Mutating a minibinder against a DUF695 domain-containing protein

The binder covers a mixed surface of helix, strand and loop on a DUF695 domain-containing protein from Mycoplasmatota. Exposed hydrophobic side chains lie there among many lysines and arginines.

Target sequence: MDDLVFKKMRVKPGTPGVYLYAPKEYQEMVQNQDFVDFNSQMNPKFIHLFVESKKEYEIRIQEALSIMDDDARLWISYKKSNNKVKYDINRDSFFIFAKKDGLIPNANISLDEEWSCVGFKKSLE

Starting binder, 66 residues: ENPEFDSFDDMLEYFKKQGASEEAIKYLEYLIKESKKDVEDGYEDYEDGIEHVYEMLLIWLKAQQQ

At the start, the binder's helix 2 runs along target strand residues I104 to N106 and reaches K121 and R10. The following binder loop meets target R10, V11 and K12, while helix 3 lies against target R91, D92, F95 and I96. Every structure and effect reported here comes from computational prediction, not measurement. Mutations are always in the binder, and each design is built on the best so far, called the current lead.

Design 1. After D38E, the binder is predicted to bind about as before. In helix 2, D38 rests against target R10 and forms a salt bridge with it. The longer glutamate keeps both interactions and adds a bridge to target R73, while binder Y43 loses contact with target R10 and V11. The gain and loss may cancel. The starting design remains the lead.

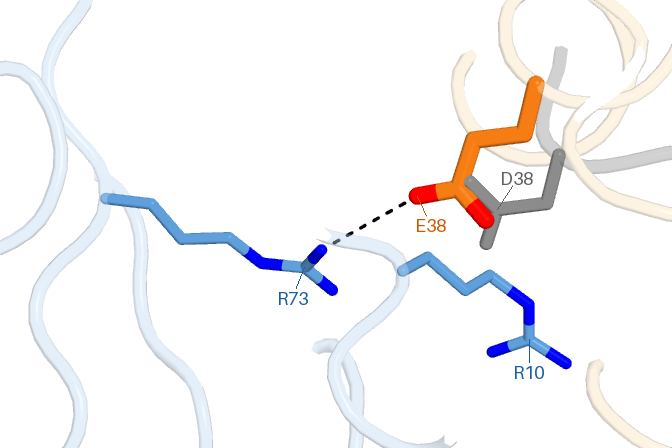
D38E beside target R10 and R73, with the old side chain in gray, the new one in orange and target residues in blue. The close-ups each come from a single predicted structure, whose polar contacts are dashed; only those that persist from model to model count as bonds in the text.

Design 2. Following A63S, predicted binding is essentially unaltered. A63, in helix 3, only grazes target D92, F95 and I96. Serine settles against D92, and binder Y43 loses target V11. A small polar side chain seems to offer the nearby hydrophobic pair no more than alanine does. The mutation is dropped.

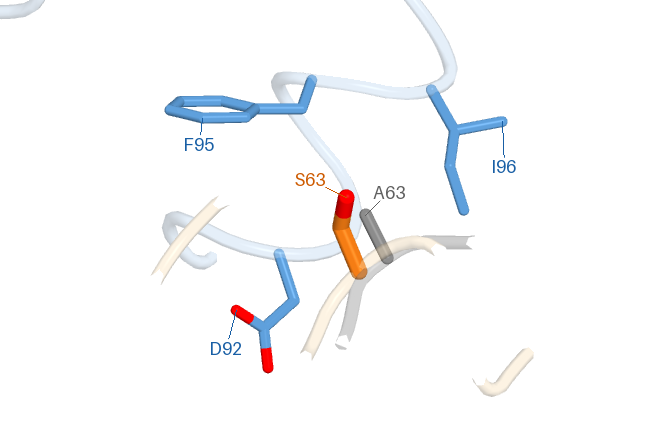
A63S with target D92, F95 and I96.

Design 3. With E44R, the binder is predicted to roughly match the current lead. This loop mutation replaces a salt bridge to target R10 with a positive charge close to that arginine, and binder Y43 again loses target V11. Tolerance of a charge reversal suggests that the original bridge contributes little. The lead stays the same.

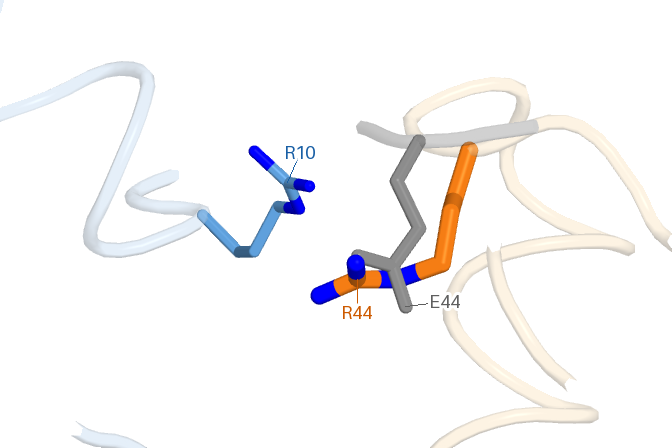
E44R with target R10.

Design 4. H52E is expected to make the binder much looser than the current lead. H52, in helix 3, makes only glancing contact with target R10, and the glutamate variant cannot be placed reliably on the target. So light a contact does not explain so large an effect. Histidine is kept.

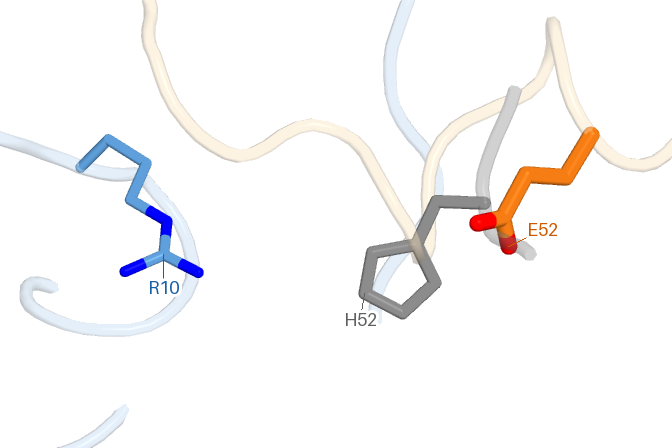
H52E with target R10.

Design 5. After L31A, the binder is predicted to bind more loosely. L31 sits in helix 2 against target N106, and with alanine the model finds no dependable binding arrangement. Trimming the leucine may remove support both for that contact and for the binder's own helix packing. Leucine stays.

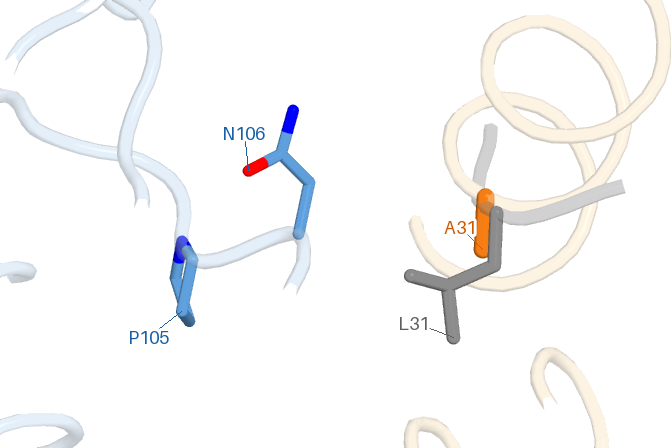
L31A with target P105 and N106.

Design 6. Following M56R and A63H together, predicted binding is sharply reduced. In helix 3, M56 lies across target F95, P105, N106 and A107, while A63 is at the fringe of D92, F95 and I96. The double mutant has no trustworthy modelled position. Both mutations bring bulky polar groups to largely nonpolar surface, but this design cannot separate their effects. Neither is kept.

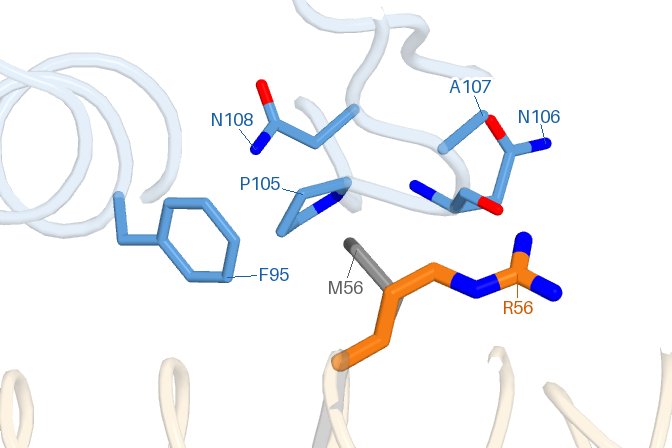
M56R, laid onto the earlier design's pose, with target F95 and P105 to N108.

Design 7. With A63V, the binder is predicted to outperform the current lead by a wide margin. Where alanine hardly reaches the target, valine packs against F95 and I96. Its branched hydrocarbon probably fills space that alanine and serine leave open. The gain comes even though binder E23 loses its salt bridge to target K99, binder Y43 leaves target K12, and binder K62 no longer packs against target D92. This design becomes the lead.

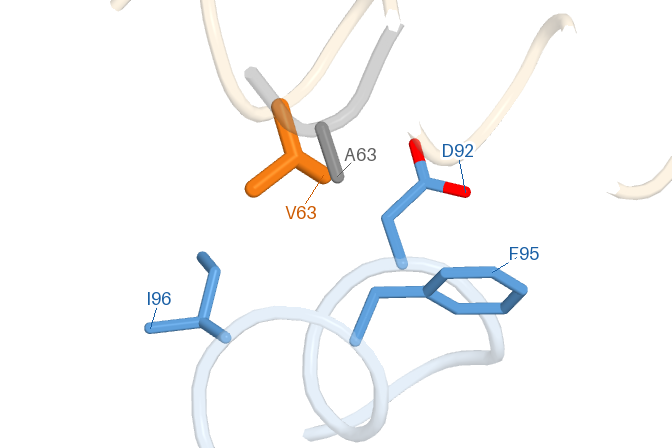
A63V with target D92, F95 and I96.

Design 8. The pair Y30N and D38N is expected to make the binder much looser. In helix 2, Y30 covers target I104 and N106 and hydrogen bonds to N106, whereas the short asparagine only brushes target K121. N38 still touches target R10 but lacks the charge for a salt bridge. New contacts from binder L31 and E34 to target N106, and from E34 to K121, evidently do not compensate. Either mutation could account for the decline, and both are dropped.

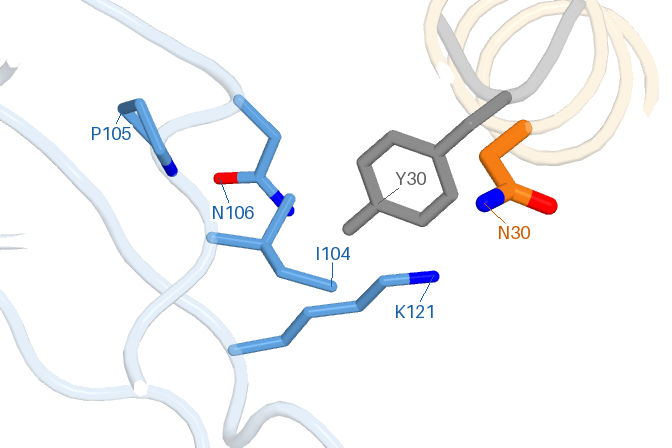
Y30N with target I104, P105, N106 and K121.

Design 9. After Y30R, the binder is predicted to bind more loosely. Arginine keeps the contact with target I104 and hydrogen bonds to the backbone of target K122, but gives up tyrosine's packing and hydrogen bond at N106. Binder L31 and E34 pick up contacts with N106, and binder Y43 with target K12. Even so, a ring spanning I104 and N106 appears to suit this strand better than a flexible cation. Tyrosine stays.

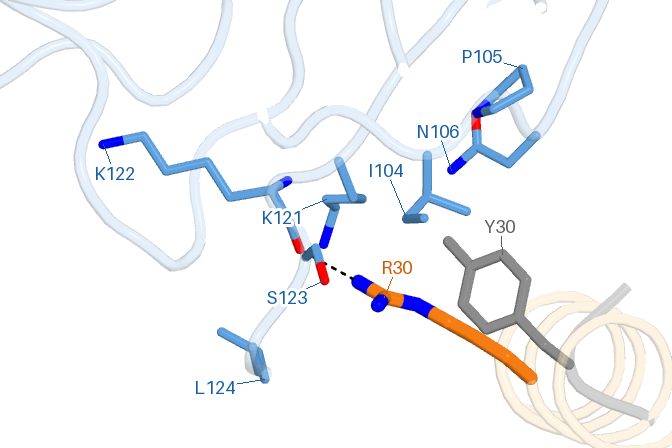
Y30R with target I104 to N106 and K121 to L124.

Design 10. Following M56R alone, predicted binding is greatly reduced, and no reliable complex emerges. Methionine fits its flexible, nonpolar chain against target F95, P105, N106 and A107. Arginine would probably have to bury a charge there without a partner. This mutation is damaging enough by itself to account for design 6, which leaves the effect of A63H unknown. The lead is unchanged.

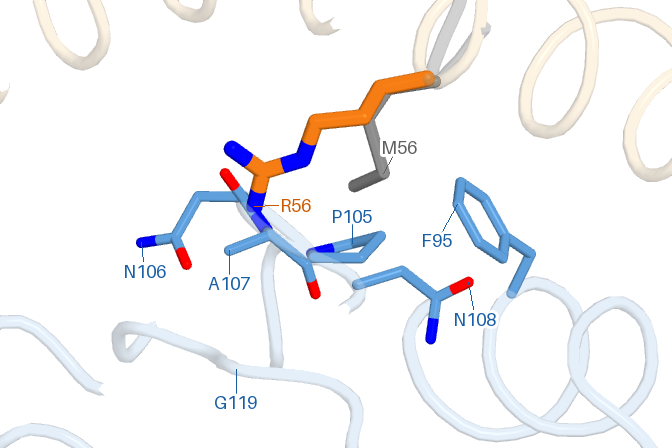
M56R, laid onto the earlier design's pose, with target F95, P105 to N108 and G119.

Design 11. With D38T, the binder is predicted to underperform the current lead. Threonine still lies against target R10, but the salt bridge is gone. Since glutamate is tolerated here and both designs with a neutral replacement fare worse, negative charge seems to matter more than exact length. Aspartate is retained.

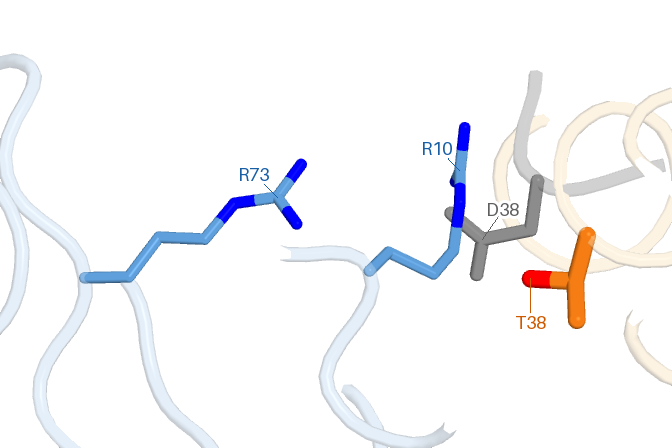
D38T with target R10 and R73.

Design 12. I59H is expected to make the binder looser than the current lead. I59, in helix 3, packs against target R91, D92 and F95. Histidine keeps the packing with R91 and F95 and hydrogen bonds to R91 and D92. Elsewhere, binder E34 gains a salt bridge to target K121, and binder Q64 loses a hydrogen bond to target K99. The new polar bonds may not repay the loss of isoleucine's hydrophobic fit. The mutation is dropped.

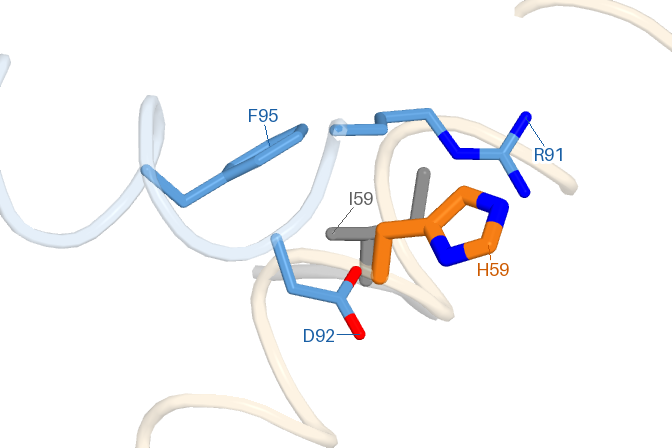
I59H with target R91, D92 and F95.

Design 13. After Y27F and I59M together, the binder is predicted to bind far more loosely. F27, in helix 2, still rests on target I104 but lacks the hydroxyl that bonds to the backbone of target P105. M59 keeps target R91 and F95 but loses D92, and binder W60 comes off F95. Target K121 gains a salt bridge from binder E34 but also has the like-charged binder K37 nearby. The lost hydrogen bond and the disturbed packing are both plausible causes. Neither mutation is kept.

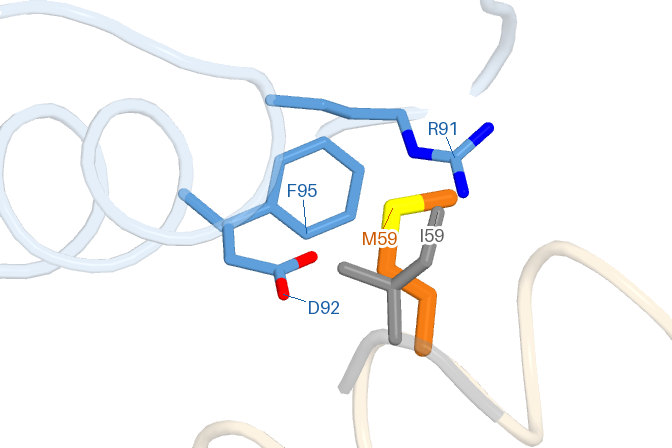
I59M with target R91, D92 and F95.

Design 14. Following Y43F and H52W together, predicted binding is strongly reduced. In the current lead, loop residue Y43 packs only against target R10, and phenylalanine extends this to V11 and K12. H52 now lies against target A107 and hydrogen bonds to the backbone of N108; tryptophan gives up both and rests on N106. The lost contacts point toward H52W, although the pair does not isolate it. The lead stands.

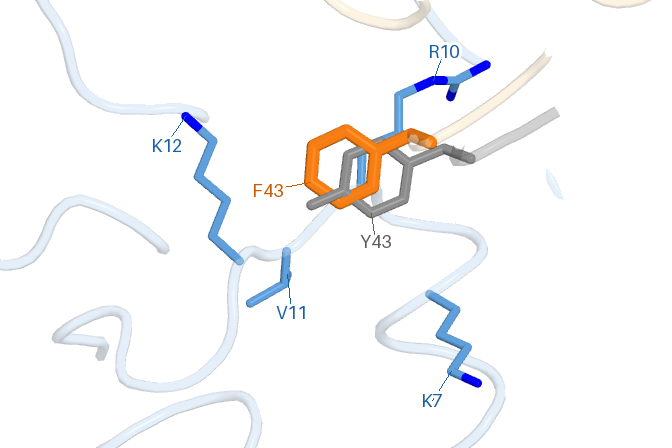
Y43F with target K7, R10, V11 and K12.

Design 15. With Y43D, the binder is predicted to fall far short of the current lead. The tyrosine's packing against target R10 disappears, and aspartate only skims target K7. An acid might seem suited to this basic patch, but the position appears to need a broad side chain that can lie along the target's long ones. The mutation is not kept.

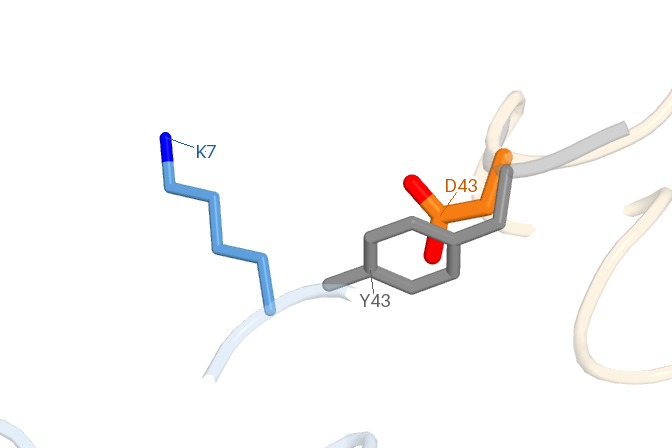
Y43D with target K7, the old binder laid onto the new pose.

Design 16. W60F is expected to make the binder neither tighter nor looser. Both rings pack against target F95 from helix 3, though binder Q64 loses its hydrogen bond to target K99. The smaller aromatic seems sufficient for this contact. With no clear gain, the lead keeps tryptophan.

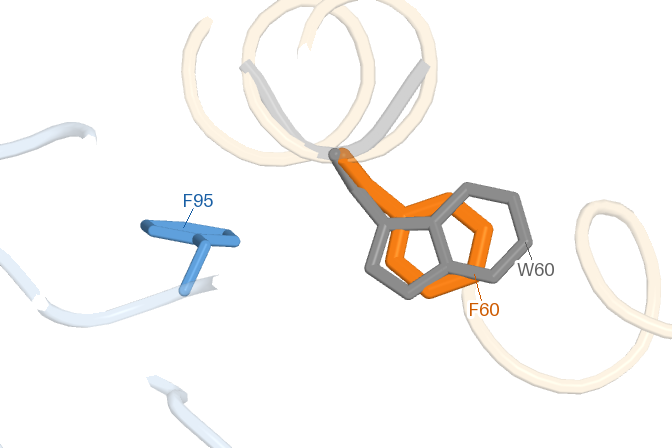
W60F with target F95.

Design 17. After P3K and Y43F together, the binder is predicted to bind tighter. Position 3, in the N-terminal loop, has no lasting target contact as either proline or lysine. F43 spreads across target K7, R10, V11 and K12, where tyrosine meets only R10. Binder L31 also gains contact with target N106, binder D41 with K12, and binder E34 bridges to K121. The broader loop packing is a plausible cause, but an indirect contribution from P3K cannot be excluded. Both mutations enter the new lead.

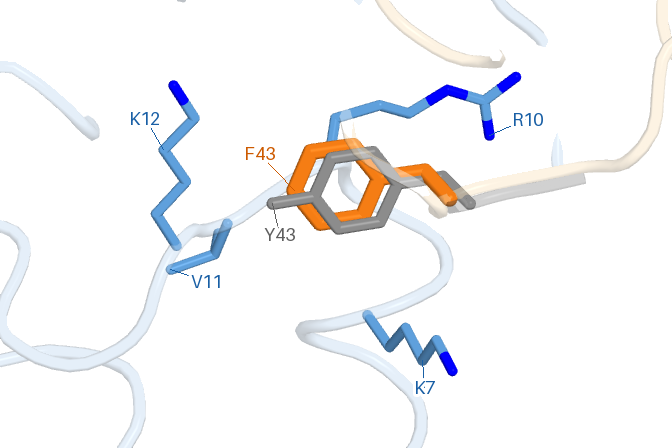
Y43F with target K7, R10, V11 and K12.

Design 18. Following E44M, predicted binding is enhanced. The salt bridge to target R10 is lost, and methionine makes only slight contact there, consistent with the dispensable bridge in design 3. Binder H52 gains a hydrogen bond to the backbone of target N106, while binder L31 loses contact with that residue. The contacts at position 44 do not explain the gain, which may come from a small shift in how the binder sits. This design becomes the lead.

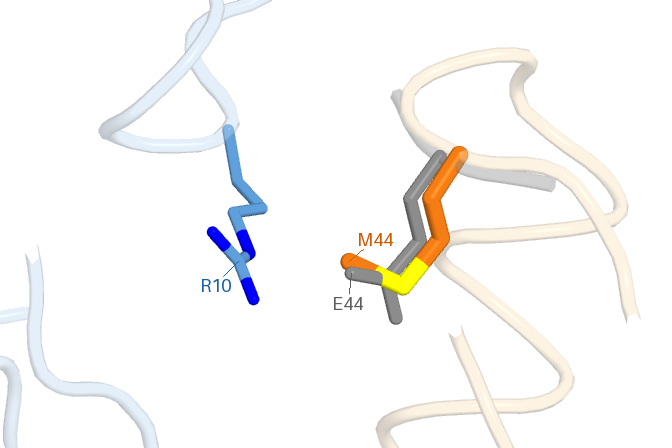
E44M with target R10.

Design 19. With F43I, the binder is predicted to underperform the current lead by a wide margin. Isoleucine keeps target R10 and K12 but loses K7 and V11. New packing of binder L31, E34 and H52 against target N106, K121 and R10, respectively, does not make up for it. Hydrophobicity alone seems insufficient here, and the reach and flat face of a ring probably matter. Phenylalanine stays.

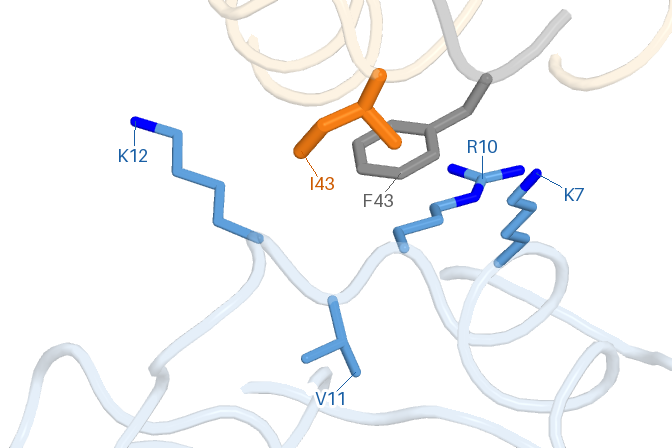
F43I with target K7, R10, V11 and K12.

The best binder overall is design 18, which carries P3K, Y43F, E44M and A63V. It is predicted to bind far better than the starting design, with a confidently modelled interface.

Final sequence: ENKEFDSFDDMLEYFKKQGASEEAIKYLEYLIKESKKDVEDGFMDYEDGIEHVYEMLLIWLKVQQQ

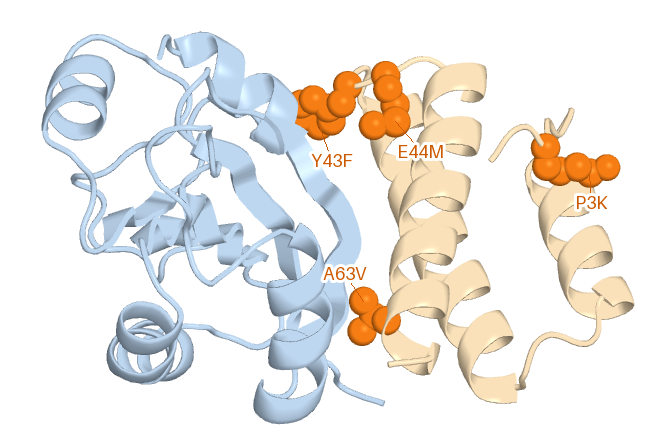
The final complex, with the target in pale blue, the binder in pale orange and side chains that differ from the start as orange spheres.

For this target, the predictions favor hydrophobic packing from helix 3 around target F95. That means methionine at binder position 56, isoleucine at 59, an aromatic ring at 60, and valine at 63, which also reaches target I96. Along the target's I104 to N108 strand, they favor tyrosine at binder 30 and histidine at 52, each combining packing with a hydrogen bond, supported by leucine at 31. Binder Y27 also packs and hydrogen bonds there, though it is never mutated alone.

At the target's basic patch around R10, the predictions favor an acid at binder 38 and an aromatic ring at 43, with phenylalanine covering the most ground. Binder 44 needs no charge and does best as methionine among the residues tried. Binder E23, E34, D41 and K62 form salt bridges with target K99, K121, K12 and D92, respectively, but their individual value is untested.

The predictions argue against charge at binder 52 or 56, histidine at 59, shrinking 31, neutralizing 38, and removing the rings at 30 or 43. An added salt bridge or hydrogen bond is no assurance of better predicted binding, especially when it costs close packing.